Mutating a nanobody against a bacterial peroxiredoxin/glutaredoxin family protein

The target is a putative peroxiredoxin/glutaredoxin family protein from bacteria. The site combines a largely hydrophobic helical surface with an adjoining strand and its neighboring loops. All structures and effects on binding described here are computed, not measured.

Target sequence: MFHSQEGKRVPQVIFHTRQDDQWVDVSTDELFSHKTVIVFSLPGAFTPTCSSSHLPRYNELAGLFAQQGVDSIVCLSVNDAFVMNARKADQHADHIQFIPDGNGEFTRGMGMLVEKAALGFGTRSWRYSMLVRDGVVEKMFIEPDKSGDPFEVSDADTMLCYLAPGCQVQASVSLFTKPGCPFCARAKQMLVERGMPFEEILLGKDATSVSLRAVTGRATVPQVFIGGKHIGGSEELAAFLEQT

Starting nanobody sequence: QVQLVESGGGSVQAGGSLRLSCVASGDTLSIYTMGWFRQAPGKEREGVAALVVKVRIIYYADSVKGRFTVSLDNAKNTVYLQMNSLKPEDTALYYCAAATPEIKRPLRPESYDYWGQGTQVTVSA

The two are predicted to dock like this:
Amino acid sequence: MFHSQEGKRVPQVIFHTRQDDQWVDVSTDELFSHKTVIVFSLPGAFTPTCSSSHLPRYNELAGLFAQQGVDSIVCLSVNDAFVMNARKADQHADHIQFIPDGNGEFTRGMGMLVEKAALGFGTRSWRYSMLVRDGVVEKMFIEPDKSGDPFEVSDADTMLCYLAPGCQVQASVSLFTKPGCPFCARAKQMLVERGMPFEEILLGKDATSVSLRAVTGRATVPQVFIGGKHIGGSEELAAFLEQT
Amino acid sequence: QVQLVESGGGSVQAGGSLRLSCVASGDTLSIYTMGWFRQAPGKEREGVAALVVKVRIIYYADSVKGRFTVSLDNAKNTVYLQMNSLKPEDTALYYCAAATPEIKRPLRPESYDYWGQGTQVTVSA
């Protein structure tokens, strides 16, 4: 069970970083004093979720965070400085400051250390994000304590919409269709009525029946994806839209 | 240079729906943000909704949240405003706007470089 540190000062530690081929110590005061800082912490700098989802979106939204008064965005992980620098270069994450918590001191002080020995990782950080104002934690988004490396609340979109309450994320919608399909027409109508833009993938033009079966395991259209998740056909879409 | 043309305005009874369209032409790849604004008689122009095109983030004014929806059709360079559950207070001239640089306040009209001529929406009680 992880406990939020909201309202508390961040741990006072020294990070041993590598900058321009030199060792450079960076204190928590240097990172956080008189600044508004987003921190997101990863179980590992090169894990699949980190590479494909968590880090890229924070980098992509950096300009919008700056417009909300965020001075810096810090990616923190229980990894050494060389791993963190390689990660930054690999992702072309020019807007993110990478901070190695190699000894786990900051992560321990946040109460976010976890054992990943079964994966051969040793001790690592639980996945979370937080907003820190002048060294005090204002808001934390801690992933729920369950298996499978959950990624539900610490994402960049949740953080941005916390900072900018009128903010919403436009869901990406794709659907496989074919000409003359009444259920496809119904699915598109439901999406239009909700103001949800979509990309139509026409069988016989953009894809084949073989591709449909490979991606969905289904032989029928429509097949709808929202945010990359397979929702199903028109009936499943209707049920999905009723819940939102 | 960016040109914006709104359409879809008209008259509707309270509780009804309308869908506004804004077609962008010219240097559309340079557009960072598209916005919808409105101006009622005797009032200042106010932000209704804005879409940060490149990152798919939408901002809504509190007065329209849950009733209005912004969407984008990239293939047609068209931004839509679906207006549901319309109220007489929604009566206004509605404008589409575009900004090419990053902007600080997506719902503030002074942040936008390009404007359409507007389309009238009238909601009768």

Numbering is sequential along each chain rather than by an antibody scheme. At the start, the binder's CDR2 lies against target Glu60, Leu61, Leu64 and Leu160. Binder Arg56, Ile58 and Tyr60 pair backbone to backbone with target Gln170, Gln168 and Gly166, while CDR3 reaches target Gln67. Each step mutates the template, meaning the best design so far.

Step 1. With Val55Phe, Ile58Ser and Glu102Leu in place, predicted binding is stronger than for the starting template. Phe55 keeps valine's contacts with target Arg57, Glu60 and Leu61 and also reaches Leu64. Ser58 preserves the strand pairing and adds a hydrogen bond to the target's Gln168 backbone. Where Glu102 only grazed the helix, Leu102 rests on target Gly63, Leu64 and Gln67. Binder Val70 gains a backbone hydrogen bond to target Gln170, while Ile103 loses its bond to Gln67. Better burial of Leu64 plausibly helps, but the credit is shared, and all three mutations enter the template.

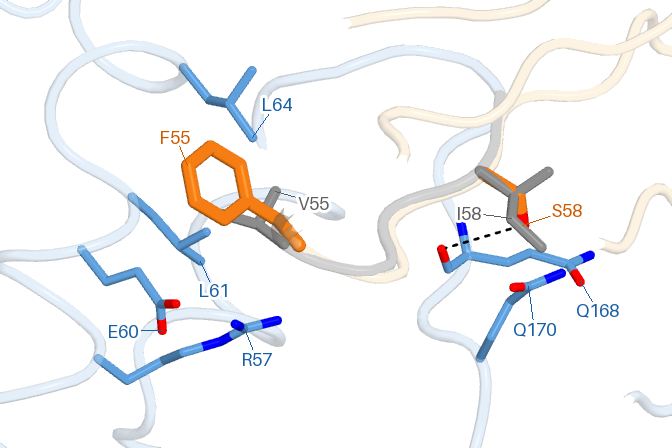
Val55Phe and Ile58Ser near target Leu61, Leu64 and Gln168, with old side chains gray, new ones orange and target residues blue. The close-ups each come from a single predicted structure, whose polar contacts are dashed; the discussion ignores those that don't recur across predictions.

Step 2. Between the template and the Phe55Val, Ile57Leu, Ser58Ile variant, the better predicted binder is the template, by far. The variant has no reliable placement on the target. Two mutations restore starting residues, undoing the side chains that reached target Leu64 and bonded to Gln168. The third moves the branch point of Ile57, which sits against target Leu160 and Val169. Shape may matter there, but the effects cannot be separated.

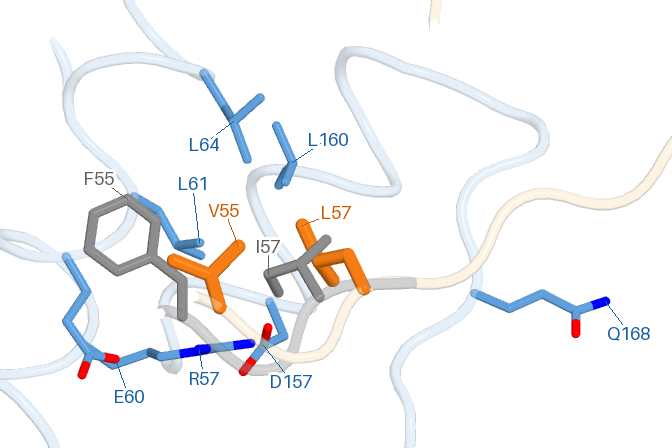
Ile57Leu and Phe55Val beside target Leu61, Leu64 and Leu160.

Step 3. The predicted effect of Leu51Phe, Tyr59Trp and Ile103Val is much weaker binding, so the template stays. No convincing complex emerges. Binder Tyr59 lies against target Gly166 and Cys167, where a larger indole may not fit. Leu51 and Ile103 only brush target Gln170 and Gln67, respectively, though neither mutation can be cleared on that basis.

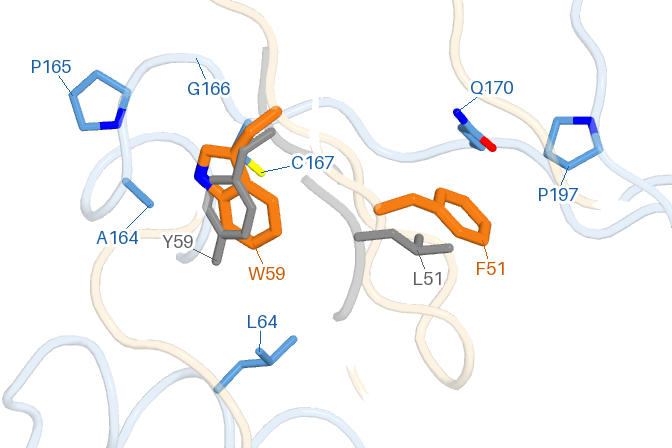
Tyr59Trp and Leu51Phe with target Gly166, Cys167 and Gln170.

Step 4. The Ala99Leu, Pro101Ser, Ile103Val variant is predicted to bind more tightly than the template, and replaces it. Positions 99 and 101 make no lasting target contact before or after, and Val103 skims target Gln67 as isoleucine did. The gain appears next door, where binder Lys104 forms a backbone hydrogen bond to target Gln68. CDR3 may settle differently once Pro101 is gone, although no mutation is tested alone. Ile103Val is evidently tolerable in this company.

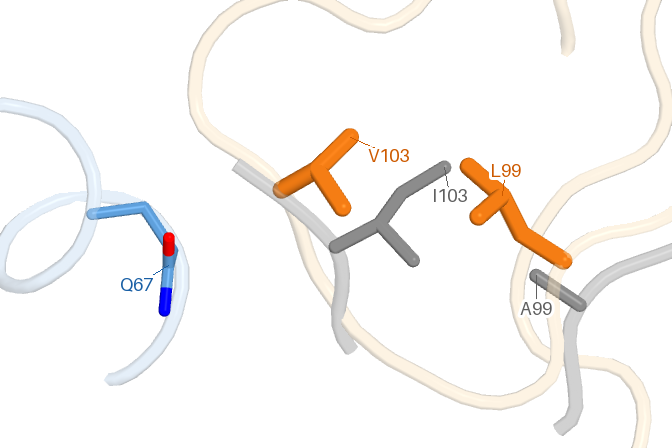
Ile103Val and Ala99Leu, with target Gln67.

Step 5. With Lys54Ser in place, modelled binding is stronger, and the mutation is carried forward. Both lysine and serine make only marginal contact with target Glu60, so the lysine has no firm salt bridge to lose. Over in the binder's framework, Asn84 gains a hydrogen bond to the target's Glu193 backbone. That could reflect a small shift in docking, but the local contacts do not explain the improvement.

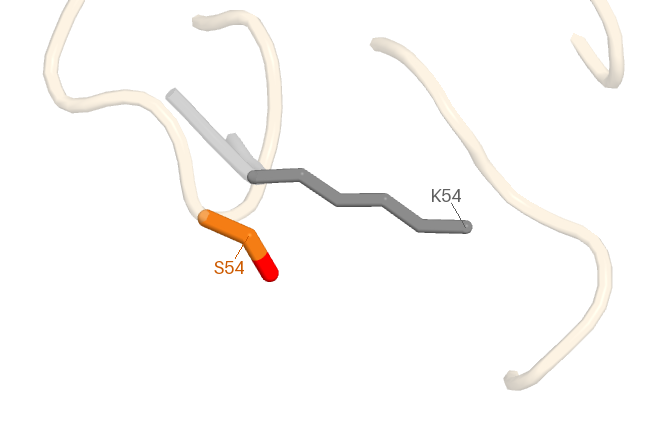
Lys54Ser, with no target residue near enough to be drawn.

Step 6. Of the template and the Leu51Phe, Tyr59Phe variant, the template is expected to bind better, and it stays. Phe51 makes fuller contact with target Gln170 than leucine did, and Phe59 touches target Ala164 as well as the Gly166 and Cys167 that tyrosine covered. Binder Ser58 also gains a hydrogen bond to Gln170, but Val52 comes off target Leu64. That loss, or the missing tyrosine hydroxyl, may outweigh the gains. Extra contacts do not guarantee a better interface.

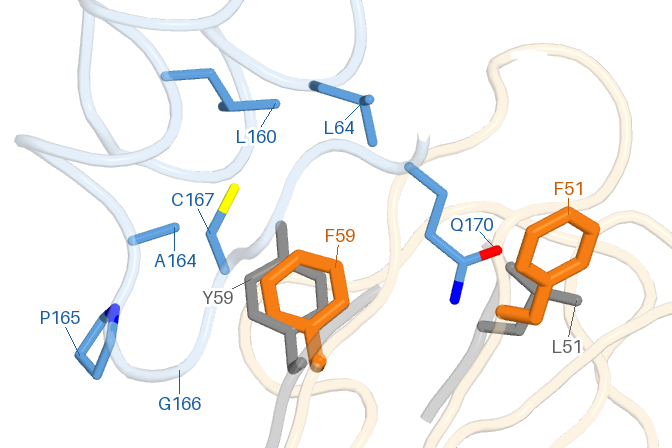
Tyr59Phe and Leu51Phe near target Ala164, Gly166, Cys167 and Gln170.

Step 7. The computed effect of Ile57Asp and Lys104His is a large drop in binding, and both are discarded. The variant finds no dependable position on the target. In the template, Ile57 nestles against target Leu64 and Leu160, and burying a carboxylate among leucines is generally costly. Lys104 leans on target Gln67 and bonds to Gln68 through its backbone, which histidine could in principle also do. Aspartate is the stronger suspect, on chemical grounds alone.

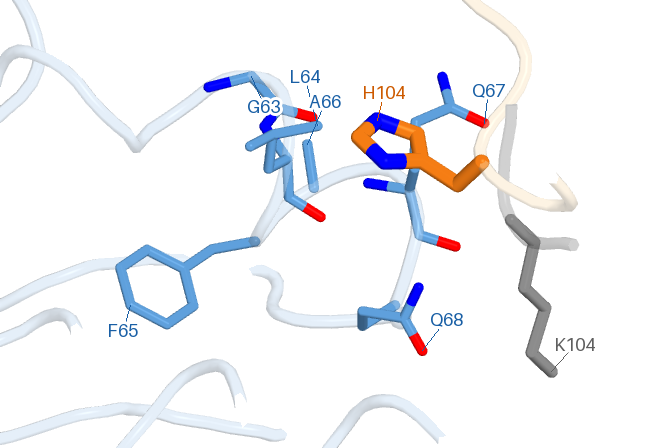
Lys104His near target Gln67 and Gln68, with the variant laid onto the template's pose.

Step 8. The Phe55Gln, Tyr59Ala, Leu102Phe variant is expected to bind far less tightly than the template, which stands. Its placement is too uncertain to read contacts from. Glutamine puts a polar amide where Phe55 covered target Leu61 and Leu64, and alanine removes the ring lying on Gly166 and Cys167. Phenylalanine adds bulk where Leu102 fits against target Gly63 and Leu64. Any of these could be responsible.

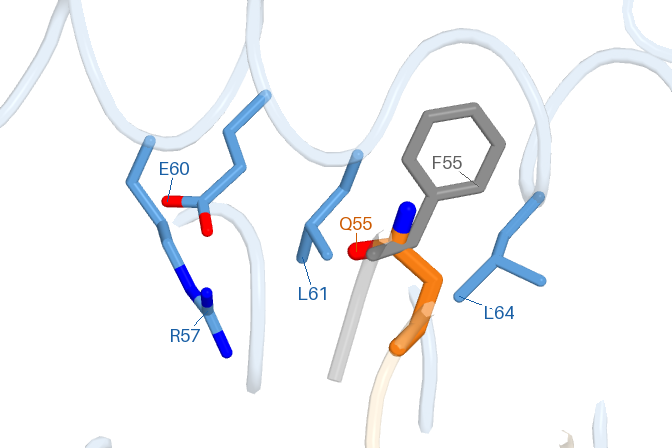
Phe55Gln with target Arg57, Glu60, Leu61 and Leu64.

Step 9. With Leu102Gln in place, predicted binding is far weaker, so leucine stays. Leu102 sits on target Gly63 and Leu64 and makes a backbone hydrogen bond to Gln67, whereas Gln102 merely grazes Gly63 and Gln67. Binder Val103 picks up a bond to Gln67, but Lys104 and Asn84 lose theirs to target Gln68 and Glu193, and Tyr59 leaves Gly166. Glutamine thus resembles the original glutamate in hardly engaging the helix. This single mutation suggests that a nonpolar side chain here helps seat the whole interface.

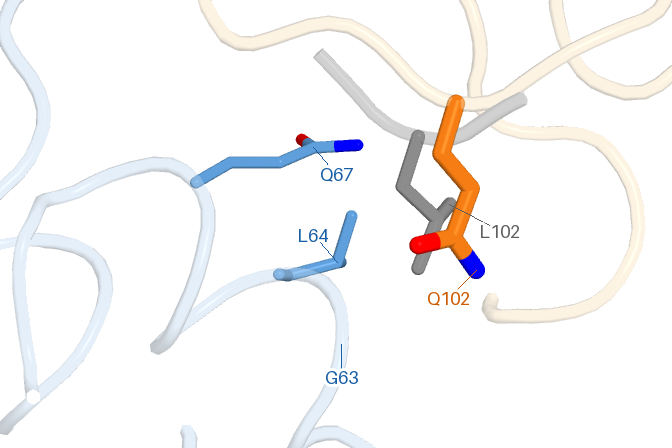
Leu102Gln beside target Gly63, Leu64 and Gln67.

Step 10. Between the template and the Val52Trp, Tyr59Val, Leu102Trp variant, the prediction heavily favors keeping the template. No credible docking is found for the variant. Binder Val52 and Leu102 both touch target Leu64, so tryptophans at both positions may crowd that helix. Valine at 59 probably also lacks the reach to cover target Gly166 and Cys167.

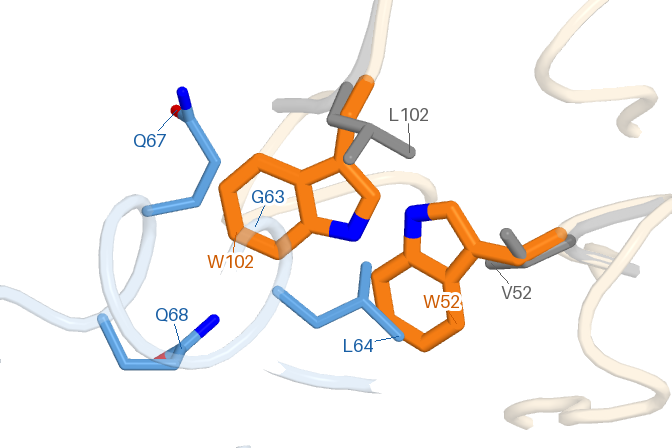
Leu102Trp and Val52Trp near target Gly63, Leu64 and Gln67, with the variant laid onto the template's pose.

Step 11. The expected effect of Leu51His, Phe55Trp and Lys104Thr is much poorer binding, and none is kept. The complex is not reliably placed. Tryptophan may be too large for the spot Phe55 fills against target Glu60, Leu61 and Leu64. Histidine adds polarity near target Gln170, and threonine shortens the side chain resting on Gln67, so the cause remains open.

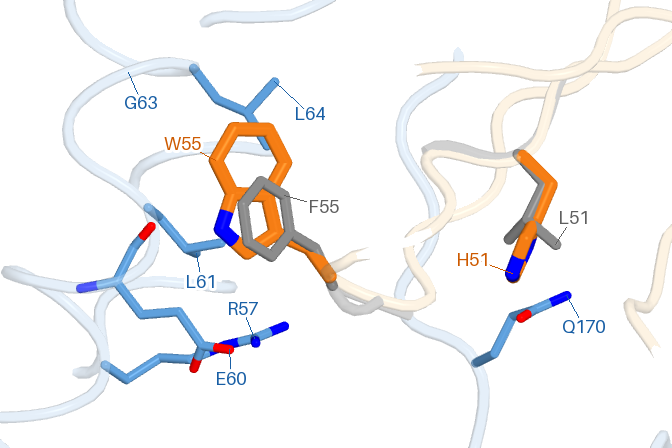
Phe55Trp and Leu51His with target Leu61, Leu64 and Gln170, the variant laid onto the template's pose.

Step 12. The Ile57Trp variant is predicted to bind far more weakly than the template, so isoleucine stays. This mutation alone leaves the binder without a well-defined position. Ile57 fits against target Leu64 and Leu160, and the indole presumably has no room there. Being hydrophobic is apparently not enough, consistent with the leucine variant in step 2.

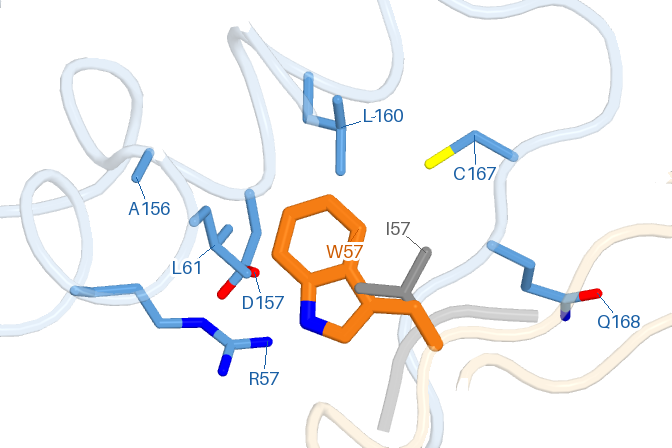
Ile57Trp near target Leu61, Leu160 and Cys167, with the variant laid onto the template's pose.

Step 13. With Leu51Phe and Tyr59Glu in place, expected binding falls far below that of the template, which is retained. No trustworthy complex results. Step 6 also carries Phe51, yet still docks with phenylalanine at 59, which points toward the glutamate. A flexible, charged chain is probably a poor substitute for a flat ring against target Gly166 and Cys167.

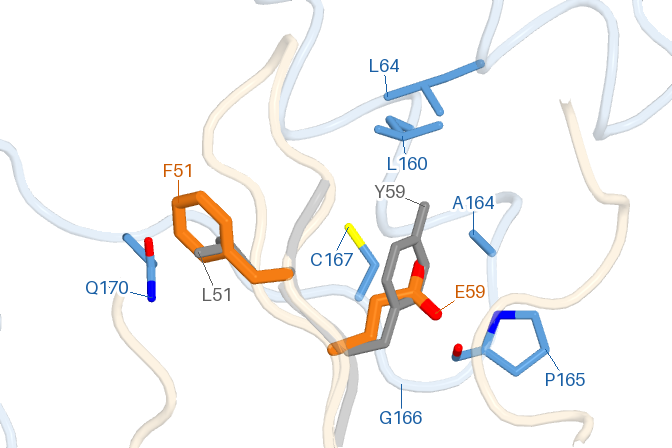
Tyr59Glu and Leu51Phe near target Gly166, Cys167 and Gln170, with the variant laid onto the template's pose.

Step 14. Of the template and the Ile57Leu, Ser58Thr, Lys104Tyr variant, the template is predicted to bind much better and stays. The variant's placement is unresolved. Threonine keeps a hydroxyl but adds a methyl beside target Gln168 and Gln170, and tyrosine brings a ring to Gln67. Ile57Leu is shared with step 2, which hints that isoleucine's shape matters against target Leu160, though leucine is never tried alone.

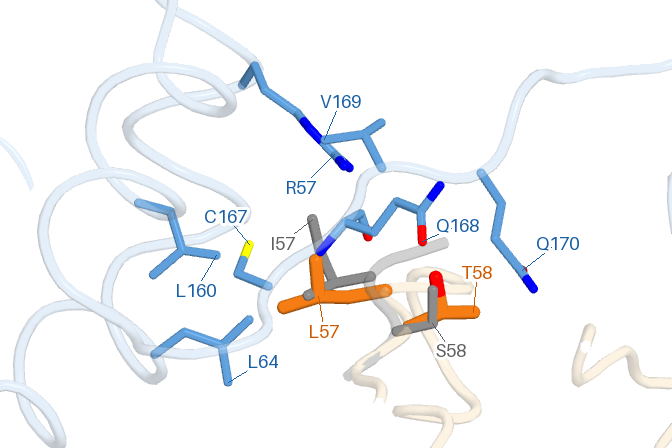
Ile57Leu and Ser58Thr with target Leu160, Gln168 and Gln170, the variant laid onto the template's pose.

Step 15. The predicted effect of Phe55Leu and Arg105Asp is stronger binding, and both join the template. Leu55 retains the backbone hydrogen bond to target Arg57 and the contacts with Glu60, Leu61 and Leu64, so a ring is not required. Position 105 has no persistent target contact with either charge. Binder Leu51 settles onto target Gln170, while Val52 leaves Leu64 and Lys104 no longer leans on Gln67. These contacts do not explain the gain or show which mutation supplies it. They do show that losing the Val52 contact, as in step 6, need not be harmful.

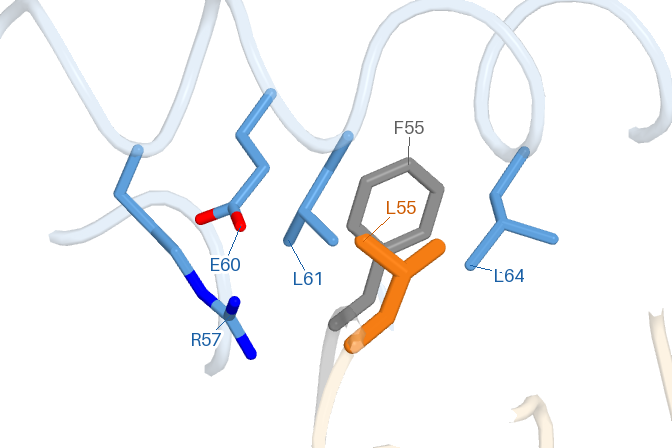
Phe55Leu against target Arg57, Glu60, Leu61 and Leu64.

The step 15 design is the overall best, with a confidently modelled interface and far stronger predicted binding than the start. It carries Lys54Ser, Val55Leu, Ile58Ser, Ala99Leu, Pro101Ser, Glu102Leu, Ile103Val and Arg105Asp.

Final sequence: QVQLVESGGGSVQAGGSLRLSCVASGDTLSIYTMGWFRQAPGKEREGVAALVVSLRISYYADSVKGRFTVSLDNAKNTVYLQMNSLKPEDTALYYCAALTSLVKDPLRPESYDYWGQGTQVTVSA

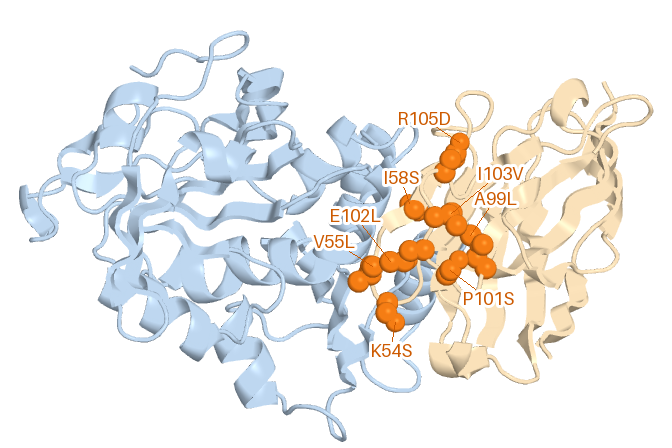
The whole final complex, with the target pale blue, the binder pale orange and side chains that differ from the start as orange spheres.

For this target, the predictions favor medium-sized hydrophobic side chains around its Leu61, Leu64 and Leu160: leucine or phenylalanine at binder position 55, isoleucine at 57 and leucine at 102. They also favor backbone pairing of binder 56, 58 and 60 with target Gln170, Gln168 and Gly166, with serine at 58 and tyrosine at 59. Binder Lys104 bonds to target Gln68, and framework residues including Thr69, Ser71, Gln82 and Asn84 extend the interface around target Glu193 to Pro197. Serine is preferred over lysine at 54.

The clearest things to avoid are tryptophan at 57 and glutamine at 102, each predicted to be very damaging alone. Evidence from combined mutations also argues, less firmly, against leucine or aspartate at 57, polar or oversized residues at 55, aromatics at 102, and replacing Leu51, Tyr59 or Lys104.